Fitting a nanobody to a HicB-like antitoxin domain

The starting design is a 120-residue nanobody with no reliably predicted position on its target, a bacterial protein containing a HicB-like antitoxin domain. All structures and binding outcomes here are computer predictions, not measurements.

Target sequence: MNHTFSVLITKEKNWYVARCPELDVTSQGKTIEKAKENLKEAVELYIESFGLEDLPRPKSEPIWTTMEIKV

Starting nanobody: QVQLQESGGGLVQPGGSLRLSCAASGSIFSIIFMGWYRQAPGKQREQVATIIGKGRATYADSVKGRFTISRDNAKNTVYLQMNSLKPEDTAVYYCNAAVVRLGEGAEESWGQGTQVTVSS

Folding the sequences together gives this model.
């Protein structure tokens, strides 16, 4: 059974930083793909250690978007 | 590699207190969790207390209300305050941590262990 987690990626200088907000787990890599791979490994270790019982279960996947504001 | 150094174990009378410390060192980008397990002779290693993420703590039922785990994020150090110690708490206490290393994925590490003995 698959469980969906959010990934927020930001670039800091020479690194991409990947964060899973649901678990408050963070990783990084030199590429977006590597940062996600490292995050996946960290999330898997979290789940192996604590399971998913304490996590909220959203009814649907979150939607993340942007908007422009004239300033 | 991530290395864990425990300290603070020793001999104490029933009802006494001890404070364990565990410092994590190495190329650490972030800490997934840190905590303590214990193992008495002839028994399986069991979870005692763990701090997860930004500081959510979990405890084994046998130590709730007596033990308190805390963390100093600036020093990558976790503490276990053990109060009202009982002979049943006698064990080797192991620090355990899962960390994301700088530029790499996650790694789980264990300390060498520190002996806690509660005399009856």
């Amino acid at each position: 059974m698959n469980h969906t987690f959010s990934v927020l990626i930001t670039k800091e200088k020479n690194w991409y930083v990947a964060r899973c907000p649901e678990l408050d787990v963070t990783s990084q890599g030199k590429t977006i793909e590597k940062a996600k791979e490292n995050l996946k490994e960290a999330v898997e270790l979290y789940i192996e250690s604590f399971g998913l019982e304490d996590l909220p279960r959203p009814k649907s996947e979150p939607i993340w978007t942007t908007m422009e504001i004239k300033v | 590699q991530v290395q864990l150094q425990e300290s603070g174990g020793g001999l104490v009378q029933p009802g006494g207190s001890l404070r364990l410390s565990c410092a994590a060192s190495g190329s650490i980008f972030s800490i997934i969790f840190m905590g303590w397990y214990r193992q008495a002779p002839g028994k399986q290693r069991e979870q005692v207390a763990t701090i997860i993420g930004k500081g959510r703590a979990t405890y084994a039922d046998s130590v709730k209300g007596r033990f308190t785990i805390s963390r100093d994020n600036a020093k990558n150090t976790v503490y276990l305050q053990m109060n009202s110690l009982k002979p049943e708490d006698t064990a080797v206490y192991y620090c355990n941590a899962a960390v994301v290393r700088l530029g790499e994925g996650a790694e789980e590490s264990w300390g060498q262990g520190t002996q806690v003995t509660v005399s009856s």

Numbering runs sequentially along each chain, without an antibody scheme. Residues belong to the nanobody unless identified as the target's. Each candidate is made from, and compared with, the best design so far, called the incumbent.

Following p.Phe33Trp in CDR1, p.Thr50Leu in CDR2, and p.Leu102Gly and p.Gly105Lys in CDR3, the complex is predicted to be less stable. Neither design settles into a credible position, so contacts cannot explain the decline. The starting design stays.

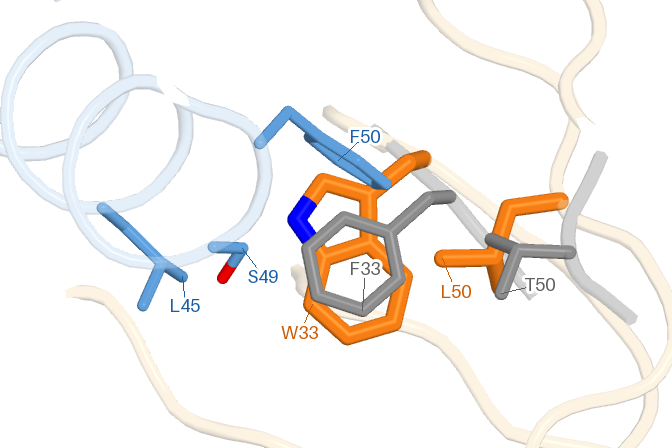
The swaps p.Phe33Trp and p.Thr50Leu with target Leu45, Ser49 and Phe50, showing old side chains in gray, new ones in orange and target residues in blue. These views use one predicted model apiece and draw its polar contacts as dashes; some don't hold up in repeat predictions, and the text doesn't count them.

When it comes to p.Ile32Val in CDR1 and p.Gly53Ala in CDR2, predicted binding stays about where it was. One side chain loses a carbon and the other position gains one, but placement remains uncertain, and neither swap is kept.

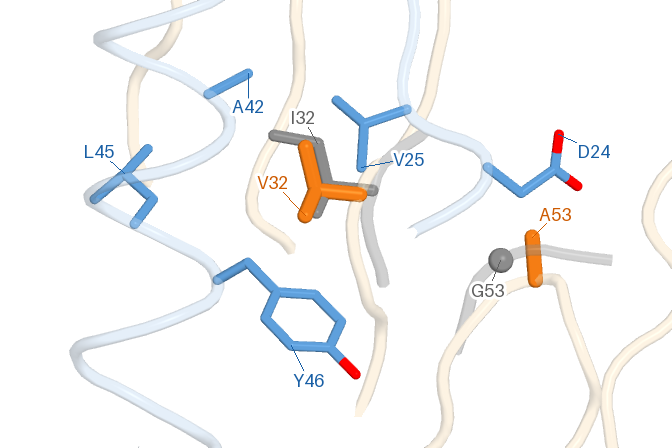
The swaps p.Ile32Val and p.Gly53Ala with target Asp24, Val25, Ala42 and Tyr46.

Pairing p.Gly53Asn with p.Gly103Tyr in CDR3 yields a candidate expected to grip about as firmly as the incumbent. Both new side chains can form hydrogen bonds, yet no dependable interface emerges, and the starting design remains.

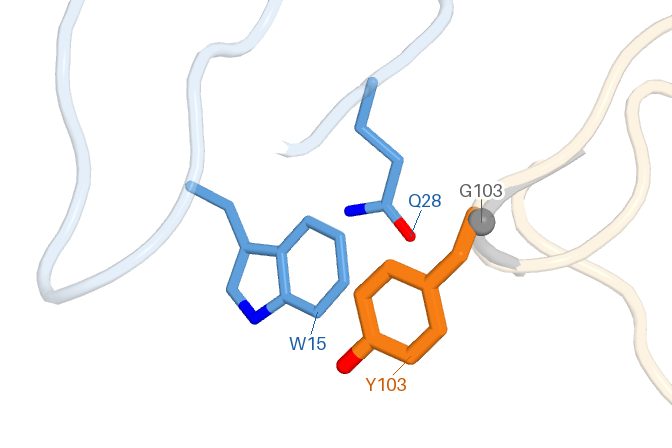
The swap p.Gly103Tyr with target Trp15 and Gln28.

It seems that p.Ile52Leu in CDR2, with p.Val100Thr, p.Glu104Gly and p.Ala106Pro in CDR3, is strongly favorable to predicted binding. A defined interface appears. Leu52 lies against target Tyr46 and Phe50, while Pro106 rests on Glu41, Ala42 and Leu45 of the same target helix. Thr100 contacts the target strand at Thr26 and Ser27 and hydrogen-bonds to the former's backbone. Gly104 only grazes target Gln28 and Asn38. Nonpolar packing on the helix and a polar partner for the strand plausibly work together, though no single swap can be credited. This candidate becomes the incumbent.

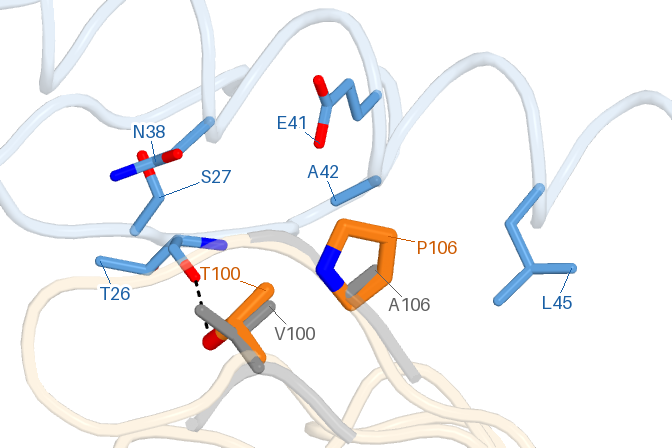
The swaps p.Ala106Pro and p.Val100Thr with target Thr26, Ser27, Glu41, Ala42 and Leu45.

With p.Phe29Tyr in CDR1 and p.Gly104Asn tried together, modelled binding drops. Phe29 had covered target Val17, Thr26, Ser27 and Gln28, but the candidate can no longer be placed reliably. The added hydroxyl or the lost glycine flexibility could be responsible. Both swaps are discarded.

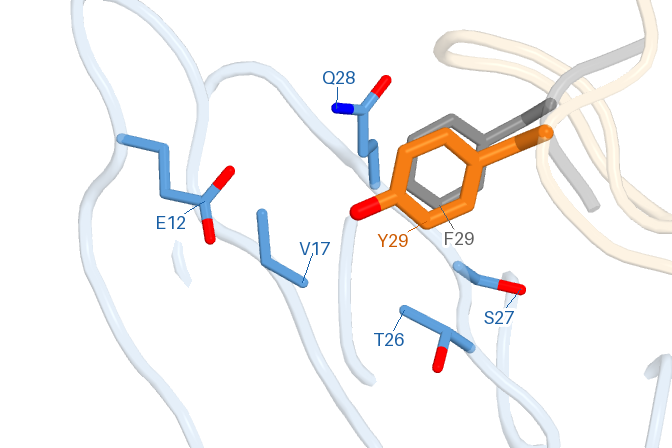
The swap p.Phe29Tyr with target Val17, Thr26, Ser27 and Gln28.

Following p.Phe29Trp, p.Phe33Tyr, p.Thr50Phe and p.Gly104Glu, the modelled complex is about equally stable. Trp29 covers the same strand surface and adds a hydrogen bond to target Gln28. Tyr33 keeps its contact with target Ser49 and Phe50, hydrogen-bonds to that serine and reaches target Leu45 and Tyr46. Position 50 still meets target Phe50, and position 104 remains peripheral. Losses elsewhere may offset the gains, including hydrogen bonds from Arg56 to target Tyr46 and from Gly103 to target Gln28. The incumbent stays.

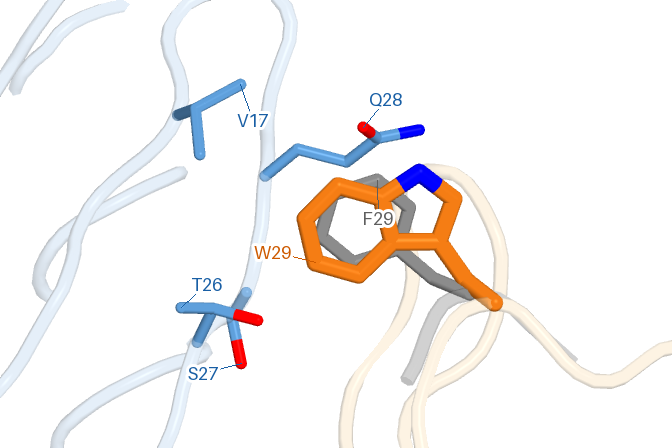
The swap p.Phe29Trp with target Val17, Thr26, Ser27 and Gln28.

As for p.Ala57Leu in CDR2 and p.Leu102Ile, predicted binding gets better. The contacts do not explain why: position 57 has no persistent partner before or after, position 102 still just brushes target Gln28, and Ala98 loses its packing against target Leu45. Both swaps are carried forward.

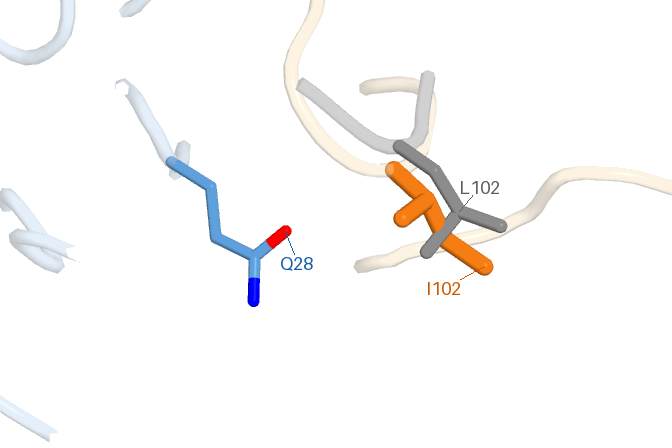
The swap p.Leu102Ile with target Gln28.

Combining p.Gly103Val and p.Pro106Phe yields a candidate predicted to grip far less firmly, and it is dropped. In the incumbent, the Gly103 backbone hydrogen-bonds to target Gln28 and Asn38, and Pro106 fits against the helix. The candidate has no clear binding position, perhaps because a branched residue and a large ring cannot fit this close approach.

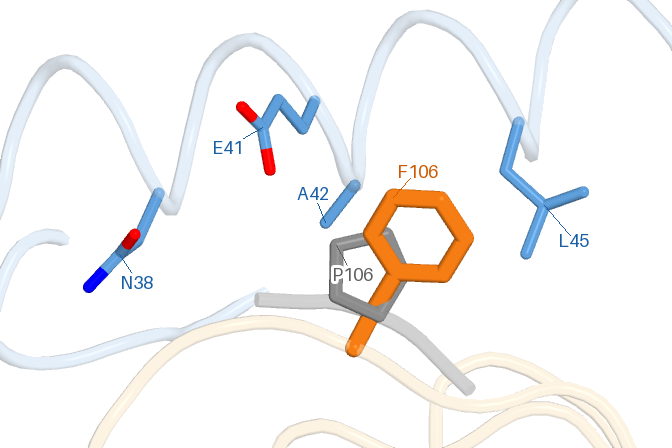
The swap p.Pro106Phe with target Asn38, Glu41, Ala42 and Leu45.

Placed in the incumbent, p.Gly104Leu and p.Gly105Asp seem highly unfavorable to computed binding. The glycines had only skimmed the target, Gly105 near target Asn38 and Glu41, yet replacing them leaves the interface undefined. The loop may need their flexibility, or the aspartate may be repelled by target Glu41. Neither swap is retained.

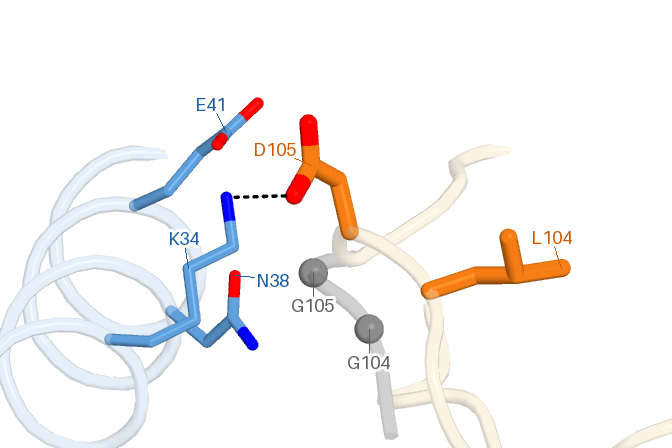
The swaps p.Gly105Asp and p.Gly104Leu with target Lys34, Asn38 and Glu41.

When p.Phe29Ser and p.Leu52Phe are tried, modelled binding falls sharply, and the incumbent stands. Phe52 meets target Tyr46 and Phe50 as leucine did, whereas Ser29 makes only faint contact with target Thr26 and Gln28. Losing the aromatic cover over the strands is the likelier cause, although extra bulk at position 52 may contribute.

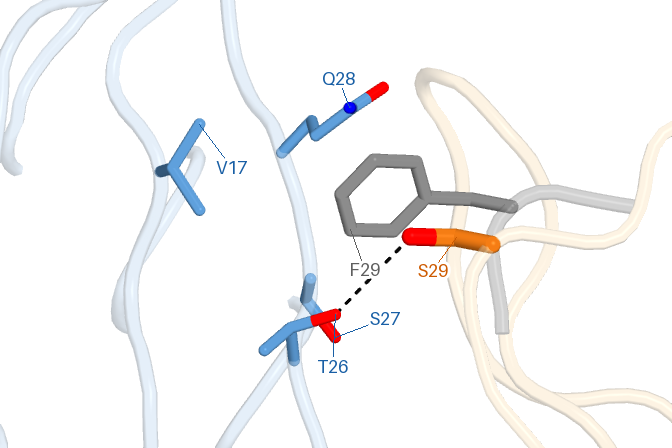
The swap p.Phe29Ser with target Val17, Thr26, Ser27 and Gln28.

Following p.Arg56Ile in CDR2 and p.Pro106Val, the complex is predicted to be much less stable. Ile56 still touches target Asp54 but cannot reproduce arginine's salt bridge to it or the hydrogen bond to target Tyr46. Val106 keeps target Glu41 and Ala42 but loses Leu45. Phe33 and Ala98 pick up that leucine, apparently without making up the difference. The pair is set aside.

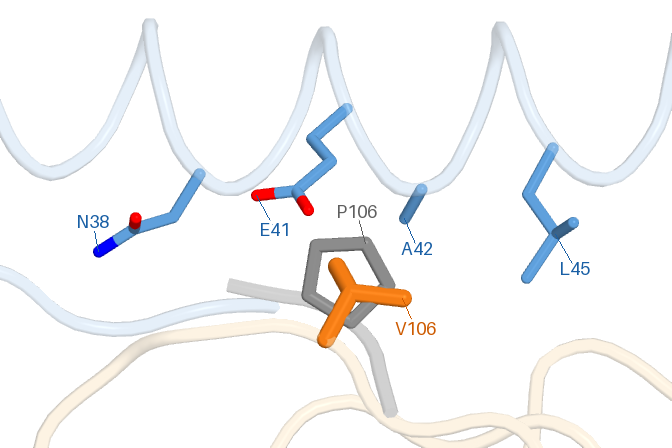
The swap p.Pro106Val with target Asn38, Glu41, Ala42 and Leu45.

When it comes to p.Ile102Thr and p.Gly103Asp, computed binding stays roughly level. Asp103 gives up glycine's backbone hydrogen bonds and merely brushes target Trp15, but the Thr102 backbone now bonds to target Gln28. Likewise, Ala98 takes over target Leu45 from Pro106. These exchanges may balance out, and the incumbent is unchanged.

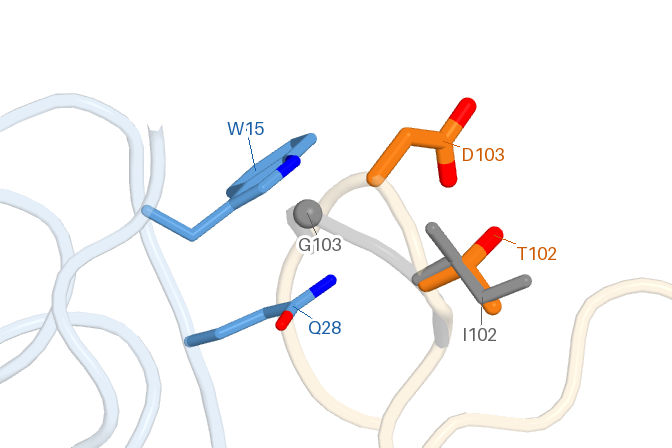
The swaps p.Gly103Asp and p.Ile102Thr with target Trp15 and Gln28.

Restoring starting residues through p.Thr100Val and p.Pro106Ala yields a candidate expected to grip far less firmly. Valine resembles threonine in shape but lacks its hydroxyl, and both the hydrogen bond and the packing with target Thr26 disappear. Ala106 touches the same helix residues as proline, so any cost there may lie in a looser loop or smaller contact surface. Thr100 and Pro106 stay.

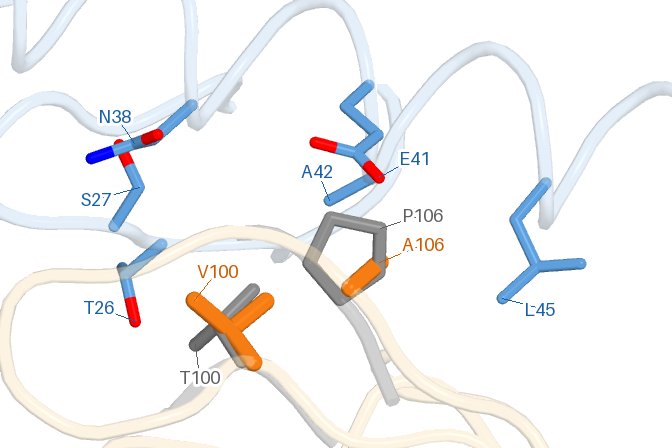
The swaps p.Pro106Ala and p.Thr100Val with target Thr26, Ser27, Glu41, Ala42 and Leu45.

It seems that p.Gly53Trp, p.Arg56Phe, p.Ile102Thr and p.Gly103Met together are very unfavorable to predicted binding. Trp53 hardly reaches target Asp24, and Phe56 keeps none of arginine's contacts. Met103 trades backbone hydrogen bonds for packing against target Trp15, while Thr102 again bonds to target Gln28. Because a similar CDR3 exchange was tolerated earlier, suspicion falls on CDR2, especially the lost salt bridge. None is adopted.

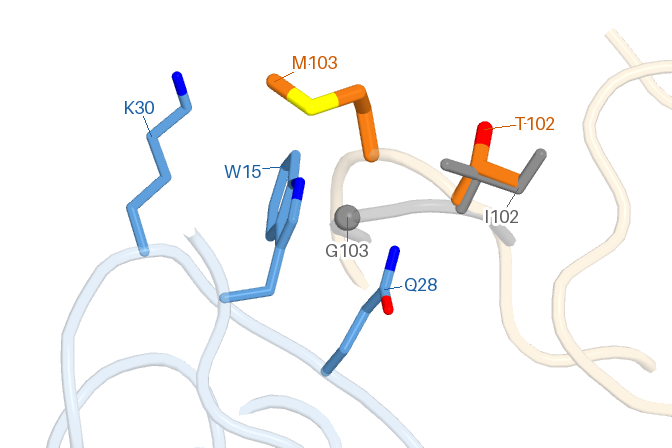
The swaps p.Gly103Met and p.Ile102Thr with target Trp15, Gln28 and Lys30.

With p.Thr100Asn and p.Gly104Asn tried, modelled binding drops steeply, and the nanobody's placement becomes uncertain. Asparagine is polar but may lack the shape that lets threonine both pack and bond at target Thr26. Asn104 also featured in an earlier loss, so either swap could be at fault. The incumbent remains.

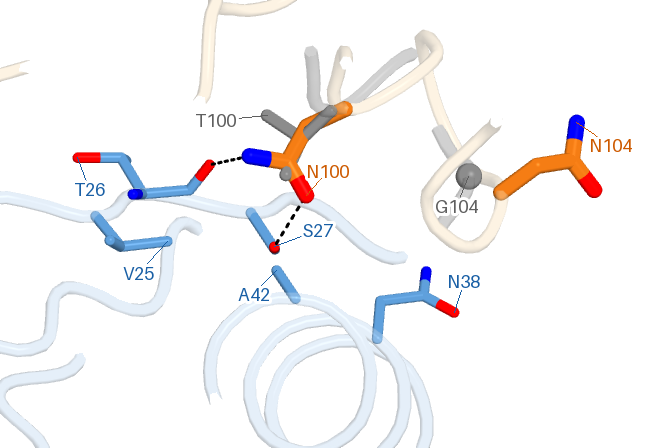
The swaps p.Thr100Asn and p.Gly104Asn with target Thr26, Ser27 and Asn38.

Following p.Ser30Ala in CDR1, p.Leu52Asn, p.Gly103Pro and p.Pro106Glu, the computed complex is far less stable and has no trustworthy arrangement. Ser30 had hydrogen-bonded to target Thr26, and alanine has no hydroxyl to offer. Proline removes the backbone hydrogen donor at 103, and polar groups replace nonpolar packing at 52 and 106. Any of these could matter, and all are dropped.

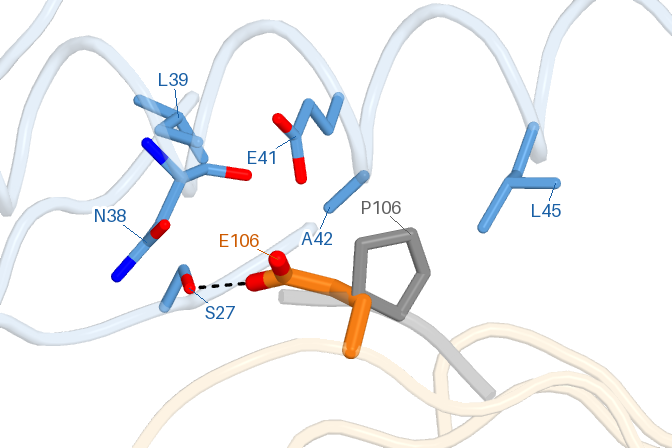
The swap p.Pro106Glu with target Asn38, Glu41, Ala42 and Leu45.

As for p.Thr100Arg and p.Gly105Glu, predicted binding gets much worse, with no well-defined interface to inspect. Arginine may be too long for threonine's place against the strand, and glutamate would bring negative charge near target Glu41. The incumbent holds.

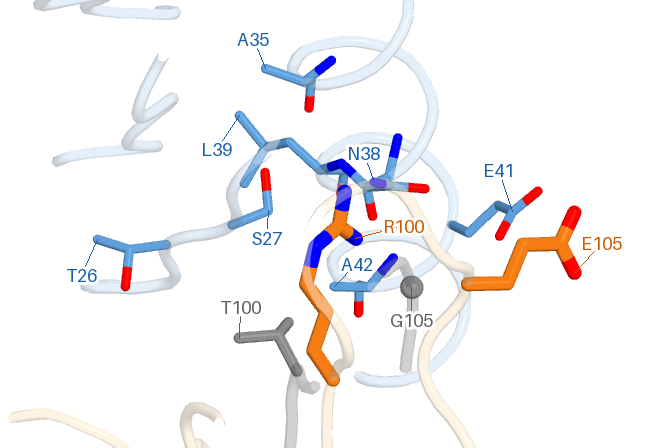
The swaps p.Thr100Arg and p.Gly105Glu, overlaid on the earlier design's pose, with target Thr26, Ser27, Asn38 and Glu41.

Introducing p.Gly53Ser and p.Lys54Asn in CDR2 yields a candidate predicted to grip more firmly. Gly53 had made only glancing contact, and Lys54 had leaned on target Glu22 and Asp24. Now Ser53 hydrogen-bonds to the backbone of target Leu23. Asn54 packs against that leucine, pairs with it backbone to backbone, and hydrogen-bonds to target Tyr46. Ser30 and Arg56 also gain bonds to the target backbone, at Thr26 and Phe50 respectively. Small polar residues appear to suit this loop's exposed backbone, and both swaps enter the incumbent.

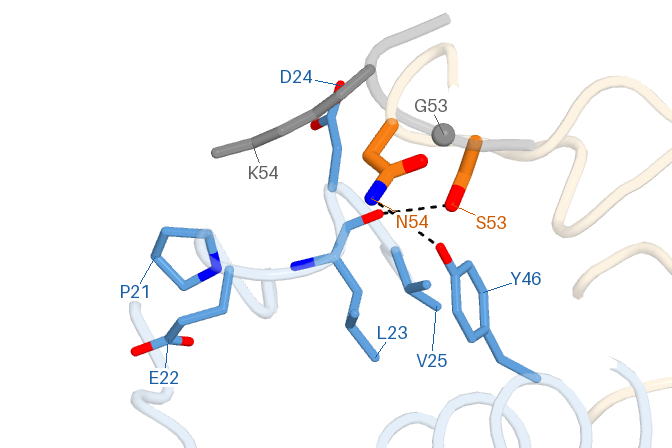
The swaps p.Lys54Asn and p.Gly53Ser with target Glu22, Leu23, Asp24 and Tyr46.

Placed in this incumbent, p.Ser53Ile and p.Pro106Val seem strongly unfavorable to modelled binding. Ile53 rests against target Asp24, but positions 53 and 54 both lose their hydrogen bonds to target Leu23. Val106 again misses target Leu45. The new packing seems a poor substitute for these losses, and neither swap is kept.

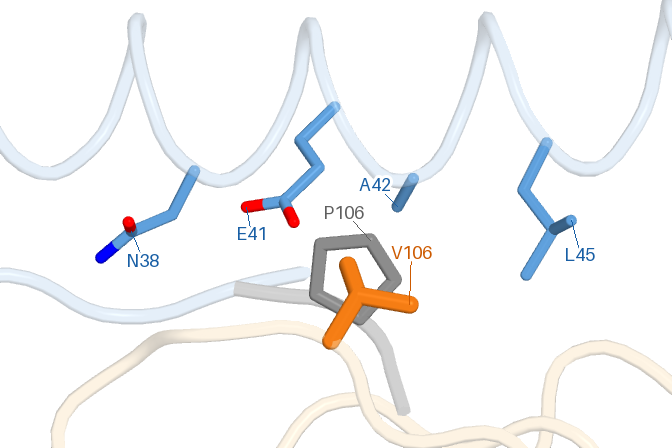
The swap p.Pro106Val with target Asn38, Glu41, Ala42 and Leu45.

The best design overall carries p.Ile52Leu, p.Gly53Ser, p.Lys54Asn, p.Ala57Leu, p.Val100Thr, p.Leu102Ile, p.Glu104Gly and p.Ala106Pro. Its interface is modelled with confidence, and its predicted binding is far better than that of the start.

Final nanobody: QVQLQESGGGLVQPGGSLRLSCAASGSIFSIIFMGWYRQAPGKQREQVATILSNGRLTYADSVKGRFTISRDNAKNTVYLQMNSLKPEDTAVYYCNAAVTRIGGGPEESWGQGTQVTVSS

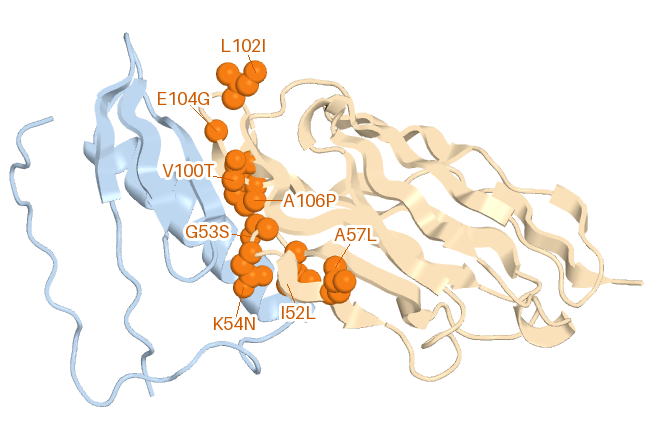
The whole final complex, with the target pale blue, the nanobody pale orange and side chains that differ from the start as orange spheres.

The predictions favor a binder that packs against the target helix while hydrogen-bonding to the neighboring strand and loop. Since swaps always come in groups, each position's preference is an inference. On the helix, the favored residues are nonpolar: Ile32, Phe33 and Leu52 around target Tyr46 and Phe50, and a compact, rigid Pro106 against target Glu41, Ala42 and Leu45. Over the strands, position 29 suits phenylalanine or tryptophan. Small polar residues serve the target backbone, with Ser30 and Thr100 at target Thr26, and Ser53 and Asn54 at target Leu23. Arg56 supplies positive charge for target Glu53 and Asp54, while Gly103 and Gly105 offer their backbones to target Asn38.

The predictions disfavor combinations that shrink position 29, replace Arg56, Thr100 or Pro106, put hydrophobic bulk at 53, or place an acid at 105. Positions 102 to 104 tolerate some changes, and the Leu57 and Ile102 pair is favored for reasons the contacts do not reveal.